Client: What surface of the target does this nanobody cover?

Consultant: The target is a DUF2384 domain-containing protein from Pseudomonadaceae. The nanobody covers a largely hydrophobic patch formed by helices, nearby loops and the C-terminal tail. The structures and outcomes here are all computed predictions, untested by experiment.

Client: Here is the target sequence: MHTFVKHISGKYLIELPEQLVRSMHITAGDRLYIWEVTADGMKRIVVTSSPVHPEAPSMSDACHENHYQVQQLENLALTIFSSREMADRWLSNPKGYLNGLSPLEAARGGRMDEVMERLAQLKSGYF

And here is the starting nanobody: QVQLQESGGGLVQSGGSLRLSCAASRNIDDIQVVGWYRQAPGNQRELVASILSGGGTNYVDSVKGRFTISRDIAENTVYLQMNSLNPEDTAVYYCKGAELLDDGMVKYWGKGTQVTVSS

Co-folded model of the target and the binder:
Amino acid sequence: MHTFVKHISGKYLIELPEQLVRSMHITAGDRLYIWEVTADGMKRIVVTSSPVHPEAPSMSDACHENHYQVQQLENLALTIFSSREMADRWLSNPKGYLNGLSPLEAARGGRMDEVMERLAQLKSGYF
Amino acid sequence: QVQLQESGGGLVQSGGSLRLSCAASRNIDDIQVVGWYRQAPGNQRELVASILSGGGTNYVDSVKGRFTISRDIAENTVYLQMNSLNPEDTAVYYCKGAELLDDGMVKYWGKGTQVTVSS
């Protein structure tokens, strides 16, 4: 899920996706806490329903490796597709040969080699 | 279904140049890869060069520095500029494309264009 920043009357606003509102039990007038969290050289915006500061996660070696591999998949897709929008659409759409998973879901679930093989065939010229 | 049509082949003397064109029946931004392949009599079809819709290119060693693959999106055409031609470049040149779809990869060939390099 995603949202867009809007700049209206000197304010920067985001629309909360309905799925998030339901899962977090947010209603109009609720107070949310916003944190800037830096971990592994990445800055994140974290929104919580409590005033407790979220600690920056210490990623395990296995989680850290998968994160970088997913970034490499995204970068490879950007070299193959003519736009980020096209690459993102392909990466997010379910594939029959991945049993209904999207390429991103398959990659995060330990099927990175299957996803990368498809793209590598195109890049090699031996498709 | 996408159709590919090659043109620009012909007879040329050694050391000369030709530019091959591969015209697509629709927007080449939707075709993730286009490649040029060649087949001399009695041989298997071999890769010459390929270009991804994101811009990356690949060349076989025998043509590096002599051949250049490029795209013209407005004309829906992929070009192969062939310089410093020699008789070993004599072959039928084919254009091949592939699209990544949700249920797999769709591939299509052109009909080919003859290139003959005389000594």
């Amino acid at each position: 899920m995603h949202t867009f920043v809007k700049h209206i009357s000197g304010k920067y606003l985001i629309e909360l996706p309905e799925q998030l509102v339901r899962s977090m039990h947010i209603t109009a007038g609720d107070r949310l806490y916003i944190w800037e969290v830096t971990a592994d050289g990445m800055k994140r915006i974290v929104v919580t329903s409590s005033p407790v500061h979220p600690e920056a996660p210490s990623m395990s070696d296995a989680c850290h490796e998968n994160h970088y591999q997913v970034q490499q998949l995204e970068n490879l897709a950007l070299t193959i597709f003519s736009s980020r929008e096209m690459a993102d659409r392909w990466l997010s759409n379910p594939k029959g040969y991945l049993n209904g998973l999207s390429p991103l879901e398959a990659a995060r679930g330990g099927r990175m080699d299957e996803v990368m093989e498809r793209l590598a065939q195109l890049k090699s010229g031996y498709f | 279904q996408v159709q590919l049509q090659e043109s620009g082949g012909g007879l040329v003397q050694s050391g000369g140049s030709l530019r091959l064109s591969c015209a697509a029946s629709r927007n080449i931004d939707d075709i993730q890869v286009v490649g040029w392949y060649r087949q001399a009599p009695g041989n298997q079809r071999e890769l010459v060069a390929s270009i991804l819709s994101g811009g990356g290119t690949n060349y076989v060693d025998s043509v590096k520095g002599r051949f250049t693959i490029s795209r013209d999106i407005a004309e829906n055409t992929v070009y192969l500029q062939m310089n410093s031609l020699n008789p070993e470049d004599t072959a039928v040149y084919y254009c091949k494309g592939a699209e990544l779809l949700d249920d797999g990869m769709v591939k299509y060939w052109g009909k080919g264009t003859q290139v003959t390099v005389s000594s």

Consultant: I number each chain sequentially, without an antibody scheme. The binder's CDR2 lies against target Ile80, CDR3 reaches from target Trp90 to Phe127, and CDR1 touches both regions. Each design is compared with the incumbent, the best so far.

Client: Tell me what D29F/L100P/L101R/D103N does to affinity.

Consultant: It sharply lowers predicted affinity, leaving no reliable pose. In the incumbent, CDR1's Asp29 touches target Ser82, and CDR3's Leu100 nestles against target Phe81, Trp90, Arg118 and Leu122. Binder Leu101 and Asp103 are peripheral. Losing Leu100's hydrophobic fit is a plausible cause, but no swap is isolated.

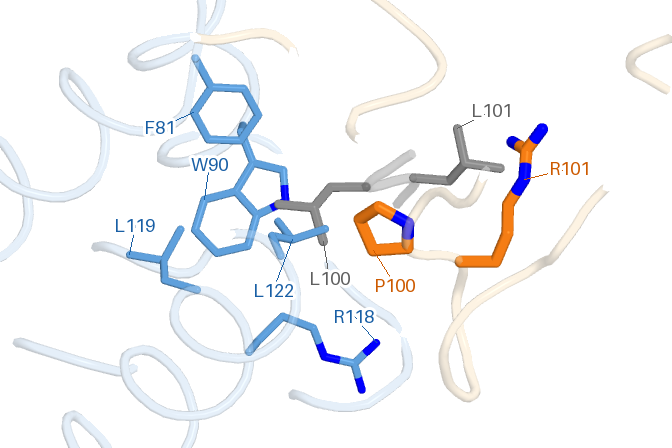
L100P and L101R near target Phe81, Trp90 and Leu122, with old side chains gray, new ones orange and target residues blue. Here and below, any dashes link polar atoms that lie close in one sampled model; a bond that most other predictions lack is treated as absent in the text.

Client: I need a binder at least as good as the incumbent. Does S53E/G55A clear that bar?

Consultant: No, it is predicted to fall far short, with no dependable placement. Both swaps are in CDR2, where Ser53 hydrogen-bonds to the backbone of target Ile80 and Ser82, and Gly55 grazes target Thr79. A long, charged glutamate may not fit so close to the backbone.

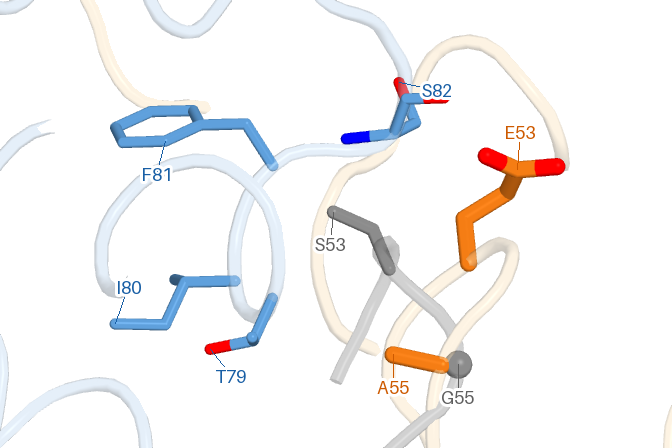
S53E and G55A beside target Thr79, Ile80 and Ser82.

Client: Explain briefly how Q32P/L52F/G54I/D102A changes binding.

Consultant: It severely erodes predicted binding, and the pose becomes uncertain. Binder Gln32, in CDR1, and Leu52 normally rest against target Ile80, while binder Gly54 bonds to its backbone. CDR3's Asp102 forms a salt bridge with target Lys95, which alanine cannot do. With so much disturbed, the blame can't be assigned.

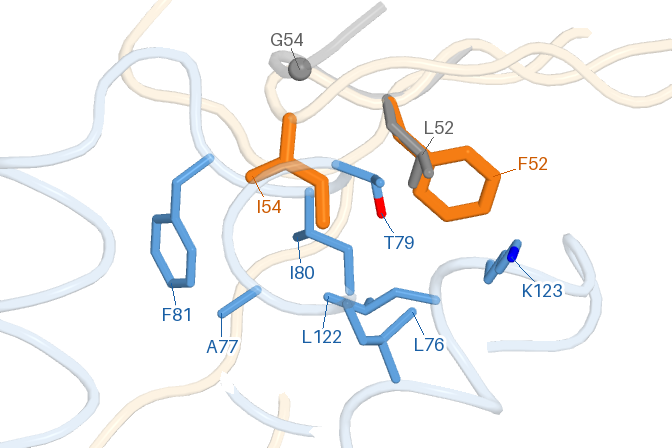
G54I and L52F, overlaid on the earlier design's pose, near target Thr79, Ile80 and Lys123.

Client: Classify G54D/G56D/K96R/L101M as affinity-enhancing, affinity-reducing or neutral.

Consultant: Strongly affinity-reducing in the prediction, without a trustworthy pose. The CDR2 glycines sit by target Thr79 and Ile80, where aspartates could crowd the backbone. Arginine may also fit poorly in place of CDR3's Lys96, which hydrogen-bonds to the backbone of target Phe127. Binder Leu101 has little contact to lose.

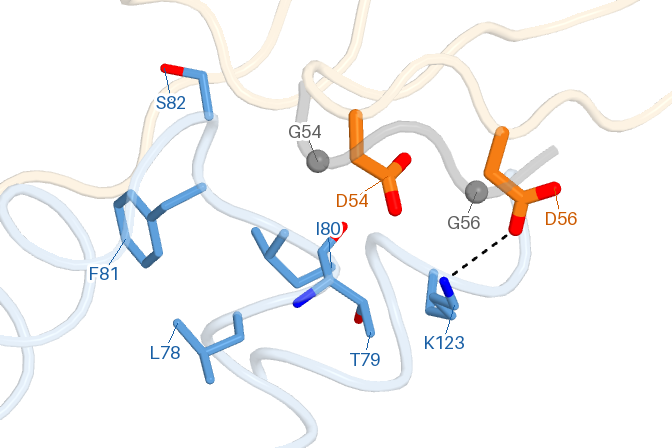
G54D and G56D near target Thr79 and Ile80.

Client: Assuming L100I/M105L were built, would it beat the incumbent?

Consultant: Probably not; it is predicted to fall short. In CDR3, Ile100 keeps target Phe81, Trp90 and Leu122 but loses Arg118, while Leu105 touches target Arg118 and Leu122 as methionine does. Both swaps stay hydrophobic, so shape may matter: isoleucine branches closer to the backbone than leucine.

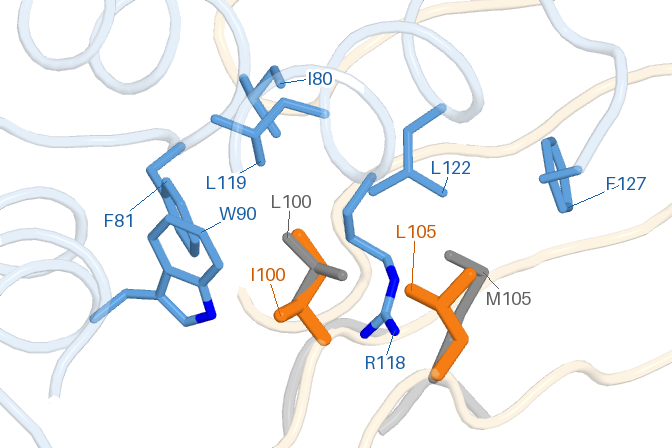
L100I and M105L among target Phe81, Trp90, Arg118 and Leu122.

Client: Would L52D/S53G/A98P/L100I be a stronger or a weaker candidate?

Consultant: Much weaker, by prediction, and no pose is convincing. Binder Asp52 puts a charge where leucine meets target Ile80, and Gly53 gives up serine's hydroxyl. Pro98 constrains CDR3 where alanine touches target Phe127, and the binder's Ile100 recurs. Any of these could contribute.

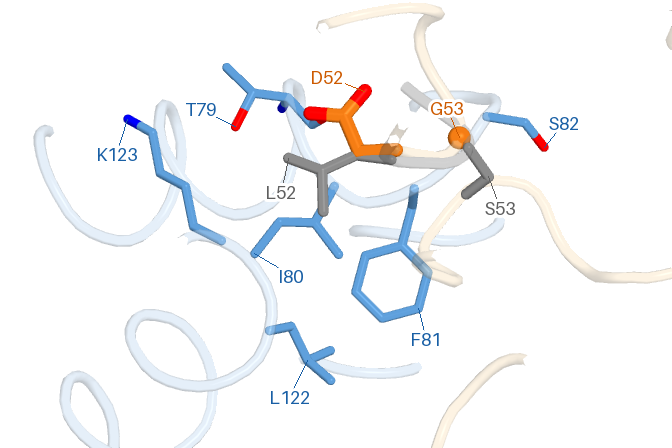
L52D and S53G, overlaid on the earlier design's pose, near target Ile80, Ser82 and Lys123.

Client: Tell me what L100V/G104L does to affinity.

Consultant: Predicted affinity drops steeply, and the binder has no clear placement. Valine may be too short to fill Leu100's niche by target Phe81 and Trp90. Binder Gly104 only skims target Tyr97 and Arg118, but leucine there could hinder the CDR3 loop's shape.

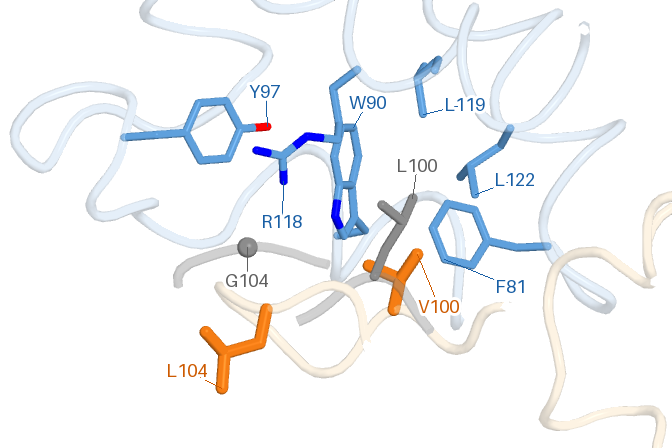
L100V and G104L near target Trp90, Tyr97 and Arg118.

Client: Does S53A/A98G at least match the incumbent?

Consultant: Yes, it is predicted to surpass it, and becomes the incumbent. Binder Ala53 keeps the backbone bond to target Ile80 and trades serine's other bonds for packing against target Phe81 and Ser82. Binder Gly98 largely withdraws from target Phe127, which binder Met105 now touches, and binder Asp29 gains a hydrogen bond with target Ser82. The hydroxyl seems dispensable, though the swaps share the credit.

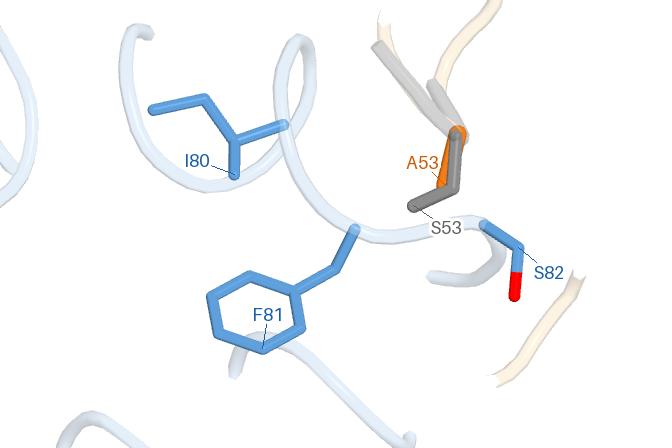
S53A beside target Ile80, Phe81 and Ser82.

Client: How does G97F/L101S change binding?

Consultant: It erodes predicted binding. In CDR3, Phe97 only brushes target Phe127, as glycine does, and Ser101 stays at the margin near target Lys95. Farther away, binder Asp29 loses its hold on target Ser82. The contacts at the swapped positions don't explain the decline.

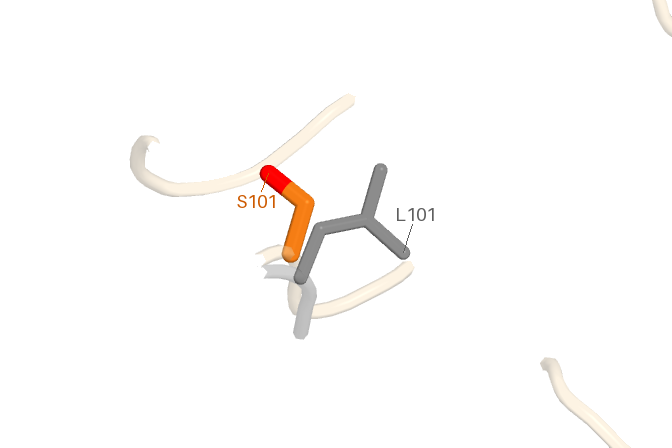
L101S, with no target residue close enough to be drawn.

Client: How would you classify G54V/M105Q?

Consultant: Strongly affinity-reducing, as modelled. Binder Val54 touches target Thr79 but loses glycine's backbone bonds to target Thr79 and Ile80. Neighboring Ala53 also lets go of target Ile80 and Phe81, suggesting that branched valine displaces CDR2. Meanwhile, polar Gln105 in the binder keeps target Leu122 but loses Phe127.

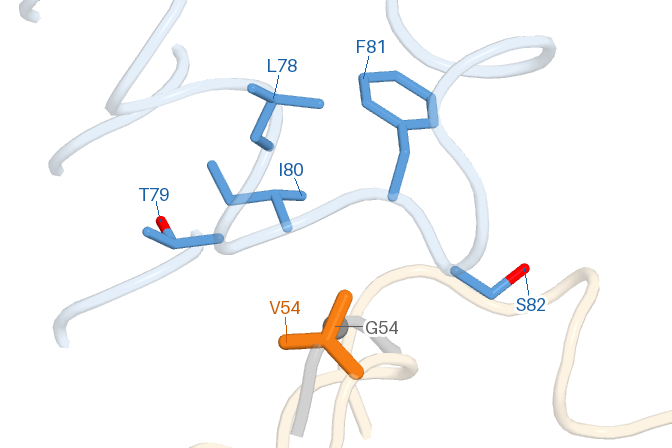
G54V beside target Thr79 and Ile80.

Client: If V33I/S50N/G54P/M105I were built, would it beat the incumbent?

Consultant: Most likely, yes; it is predicted to bind better and takes over as incumbent. CDR1's Ile33 adds target Lys123 to valine's contacts with Leu122 and Phe127, while CDR2's Asn50 stays marginal. Binder Pro54 exchanges backbone bonds for packing against target Thr79, Ile80 and Phe81, and binder Ile105 adds target Arg118. Binder Lys96 and Lys107 gain bonds to the backbone of the target's tail. Together these seem to outweigh some packing lost by binder Leu47 and Leu52.

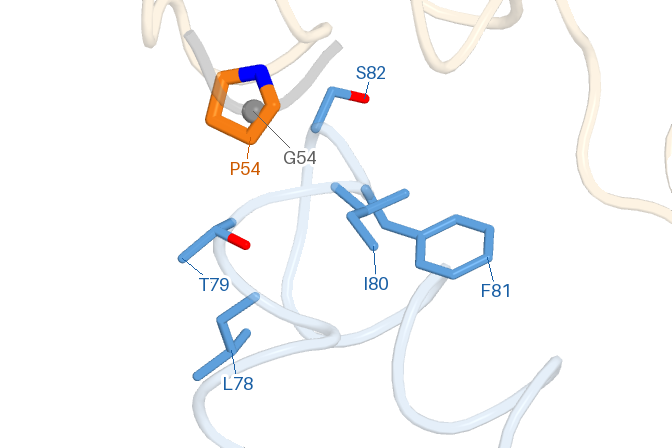
G54P beside target Thr79, Ile80 and Phe81.

Client: Would P54A/D102Y be stronger or weaker?

Consultant: Stronger, the prediction suggests, so both swaps carry forward. Alanine restores the backbone NH that proline lacks, and binder Ala53 and Ala54 both bond to the backbone of target Ile80. Binder Tyr102 gives up the salt bridge with target Lys95, but lies against target Pro94, Lys95 and Gly96 and bonds to Gly96's backbone. Binder Leu100 also gains target Leu119. Either swap could drive the improvement.

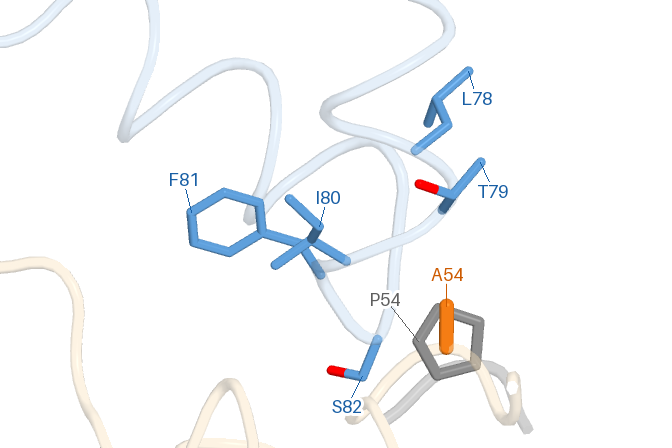
P54A beside target Thr79, Ile80 and Phe81.

Client: What does L100D/Y102I do to affinity?

Consultant: It greatly lowers predicted affinity. Binder Asp100 gains a salt bridge with target Arg118 and hydrogen bonds with target Trp90 and Lys95, but abandons target Phe81, Leu119 and Leu122. Binder Ile102 keeps the backbone bond without tyrosine's packing. The new polar contacts apparently cannot repay the lost hydrophobic ones.

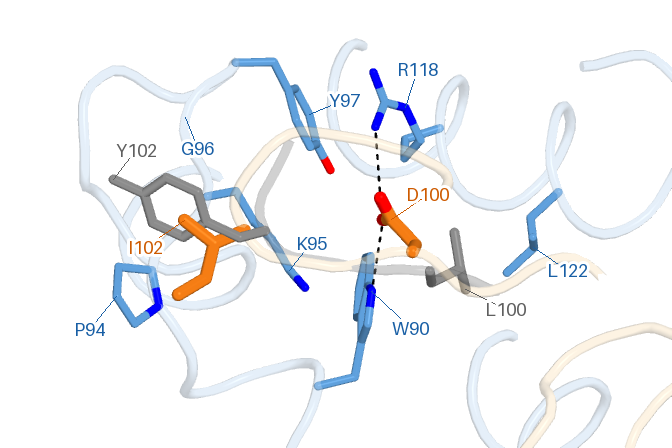
L100D and Y102I near target Trp90, Lys95, Gly96 and Arg118.

Client: I still need to match the incumbent. Does A53P/I105W clear that bar?

Consultant: No, it is expected to fall far below, with no credible pose. Proline at binder position 53 may disrupt the backbone pairing with target Ile80. Tryptophan may be too bulky where binder Ile105 fits against target Arg118, Gln121, Leu122 and Phe127.

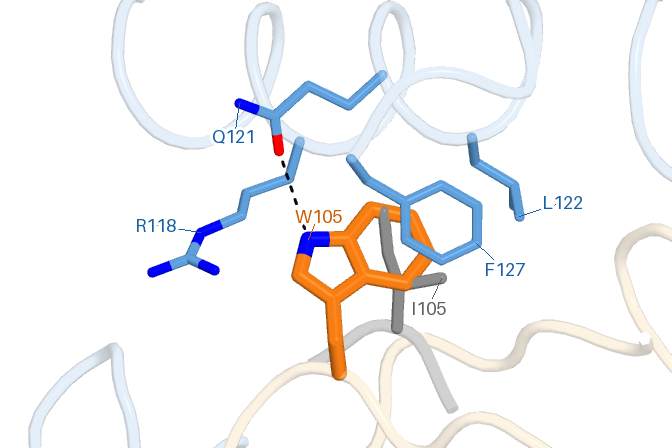
I105W near target Arg118, Gln121, Leu122 and Phe127.

Client: How does L52F/Y102S change binding?

Consultant: It weakens predicted binding. Binder Phe52 retains target Lys123 but loses Ile80, and binder Ile33 slips off Lys123. Binder Ser102 keeps the backbone bond to target Gly96, but lacks the ring that covers that loop. Reduced packing at either site could account for the drop.

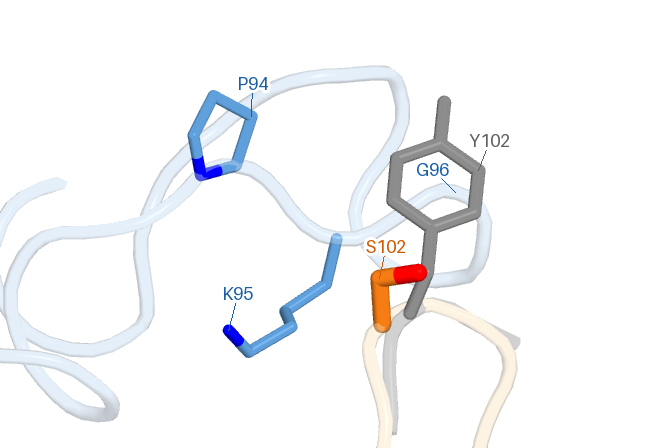
Y102S beside target Pro94, Lys95 and Gly96.

Client: Is Q32M/A54H/K96W/G97Y affinity-enhancing, affinity-reducing or neutral?

Consultant: Heavily affinity-reducing in the prediction, with the pose unresolved. Binder His54 may crowd target Thr79 and Ile80, and binder Trp96 lacks the amine that can bond to the backbone of target Gly125 and Phe127. Binder Met32 alters a contact with target Ile80 and Phe81, and Tyr97 adds bulk to CDR3. Their effects can't be separated.

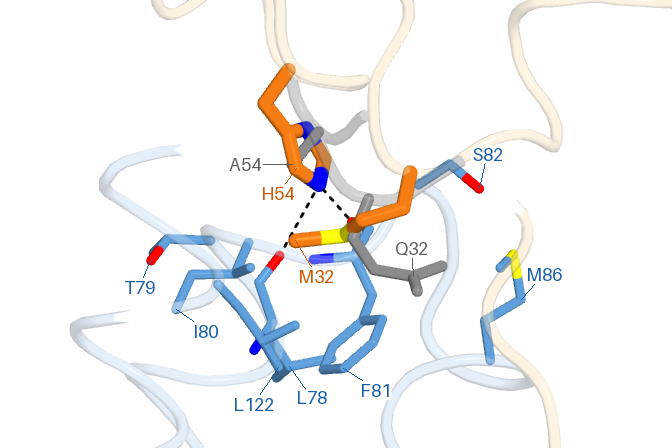
A54H and Q32M near target Thr79, Ile80 and Phe81.

Client: Which design is best overall?

Consultant: The one carrying V33I/S50N/S53A/G54A/A98G/D102Y/M105I. It is predicted to bind far better than the start, with a confidently modelled interface.

Its sequence is: QVQLQESGGGLVQSGGSLRLSCAASRNIDDIQIVGWYRQAPGNQRELVANILAAGGTNYVDSVKGRFTISRDIAENTVYLQMNSLNPEDTAVYYCKGGELLYDGIVKYWGKGTQVTVSS

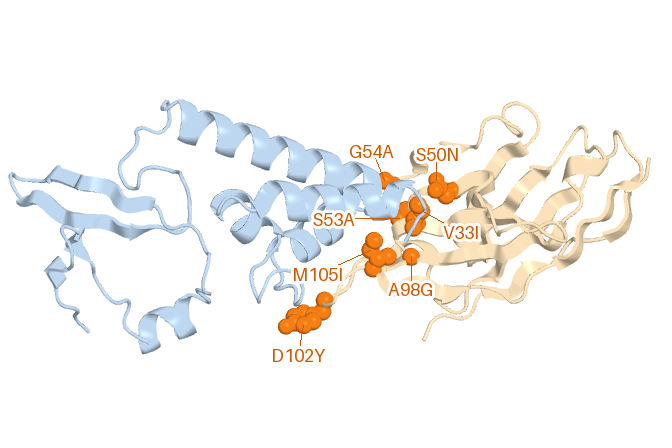
The whole final complex, with the target pale blue, the binder pale orange and side chains that differ from the start as orange spheres.

Client: So what does this target want from a binder?

Consultant: The swaps come in groups, so individual preferences are inferred. The predictions favor compact residues at binder positions 53 and 54, best of all alanines pairing with the backbone of target Ile80, with Leu52 alongside. They favor Leu100 against target Phe81, Trp90, Leu119 and Leu122; every design replacing it fares worse. Isoleucines at binder positions 33 and 105 suit target Leu122 and Phe127, and Tyr102 suits the target loop around Lys95. Binder Tyr37, Lys96 and Lys107 supply hydrogen bonds to the backbone of the target's tail.

The predictions disfavor charged, bulky or branched side chains at binder positions 53 and 54, proline at 53, glutamine or tryptophan at 105, and trading hydrophobic packing for charge at 100.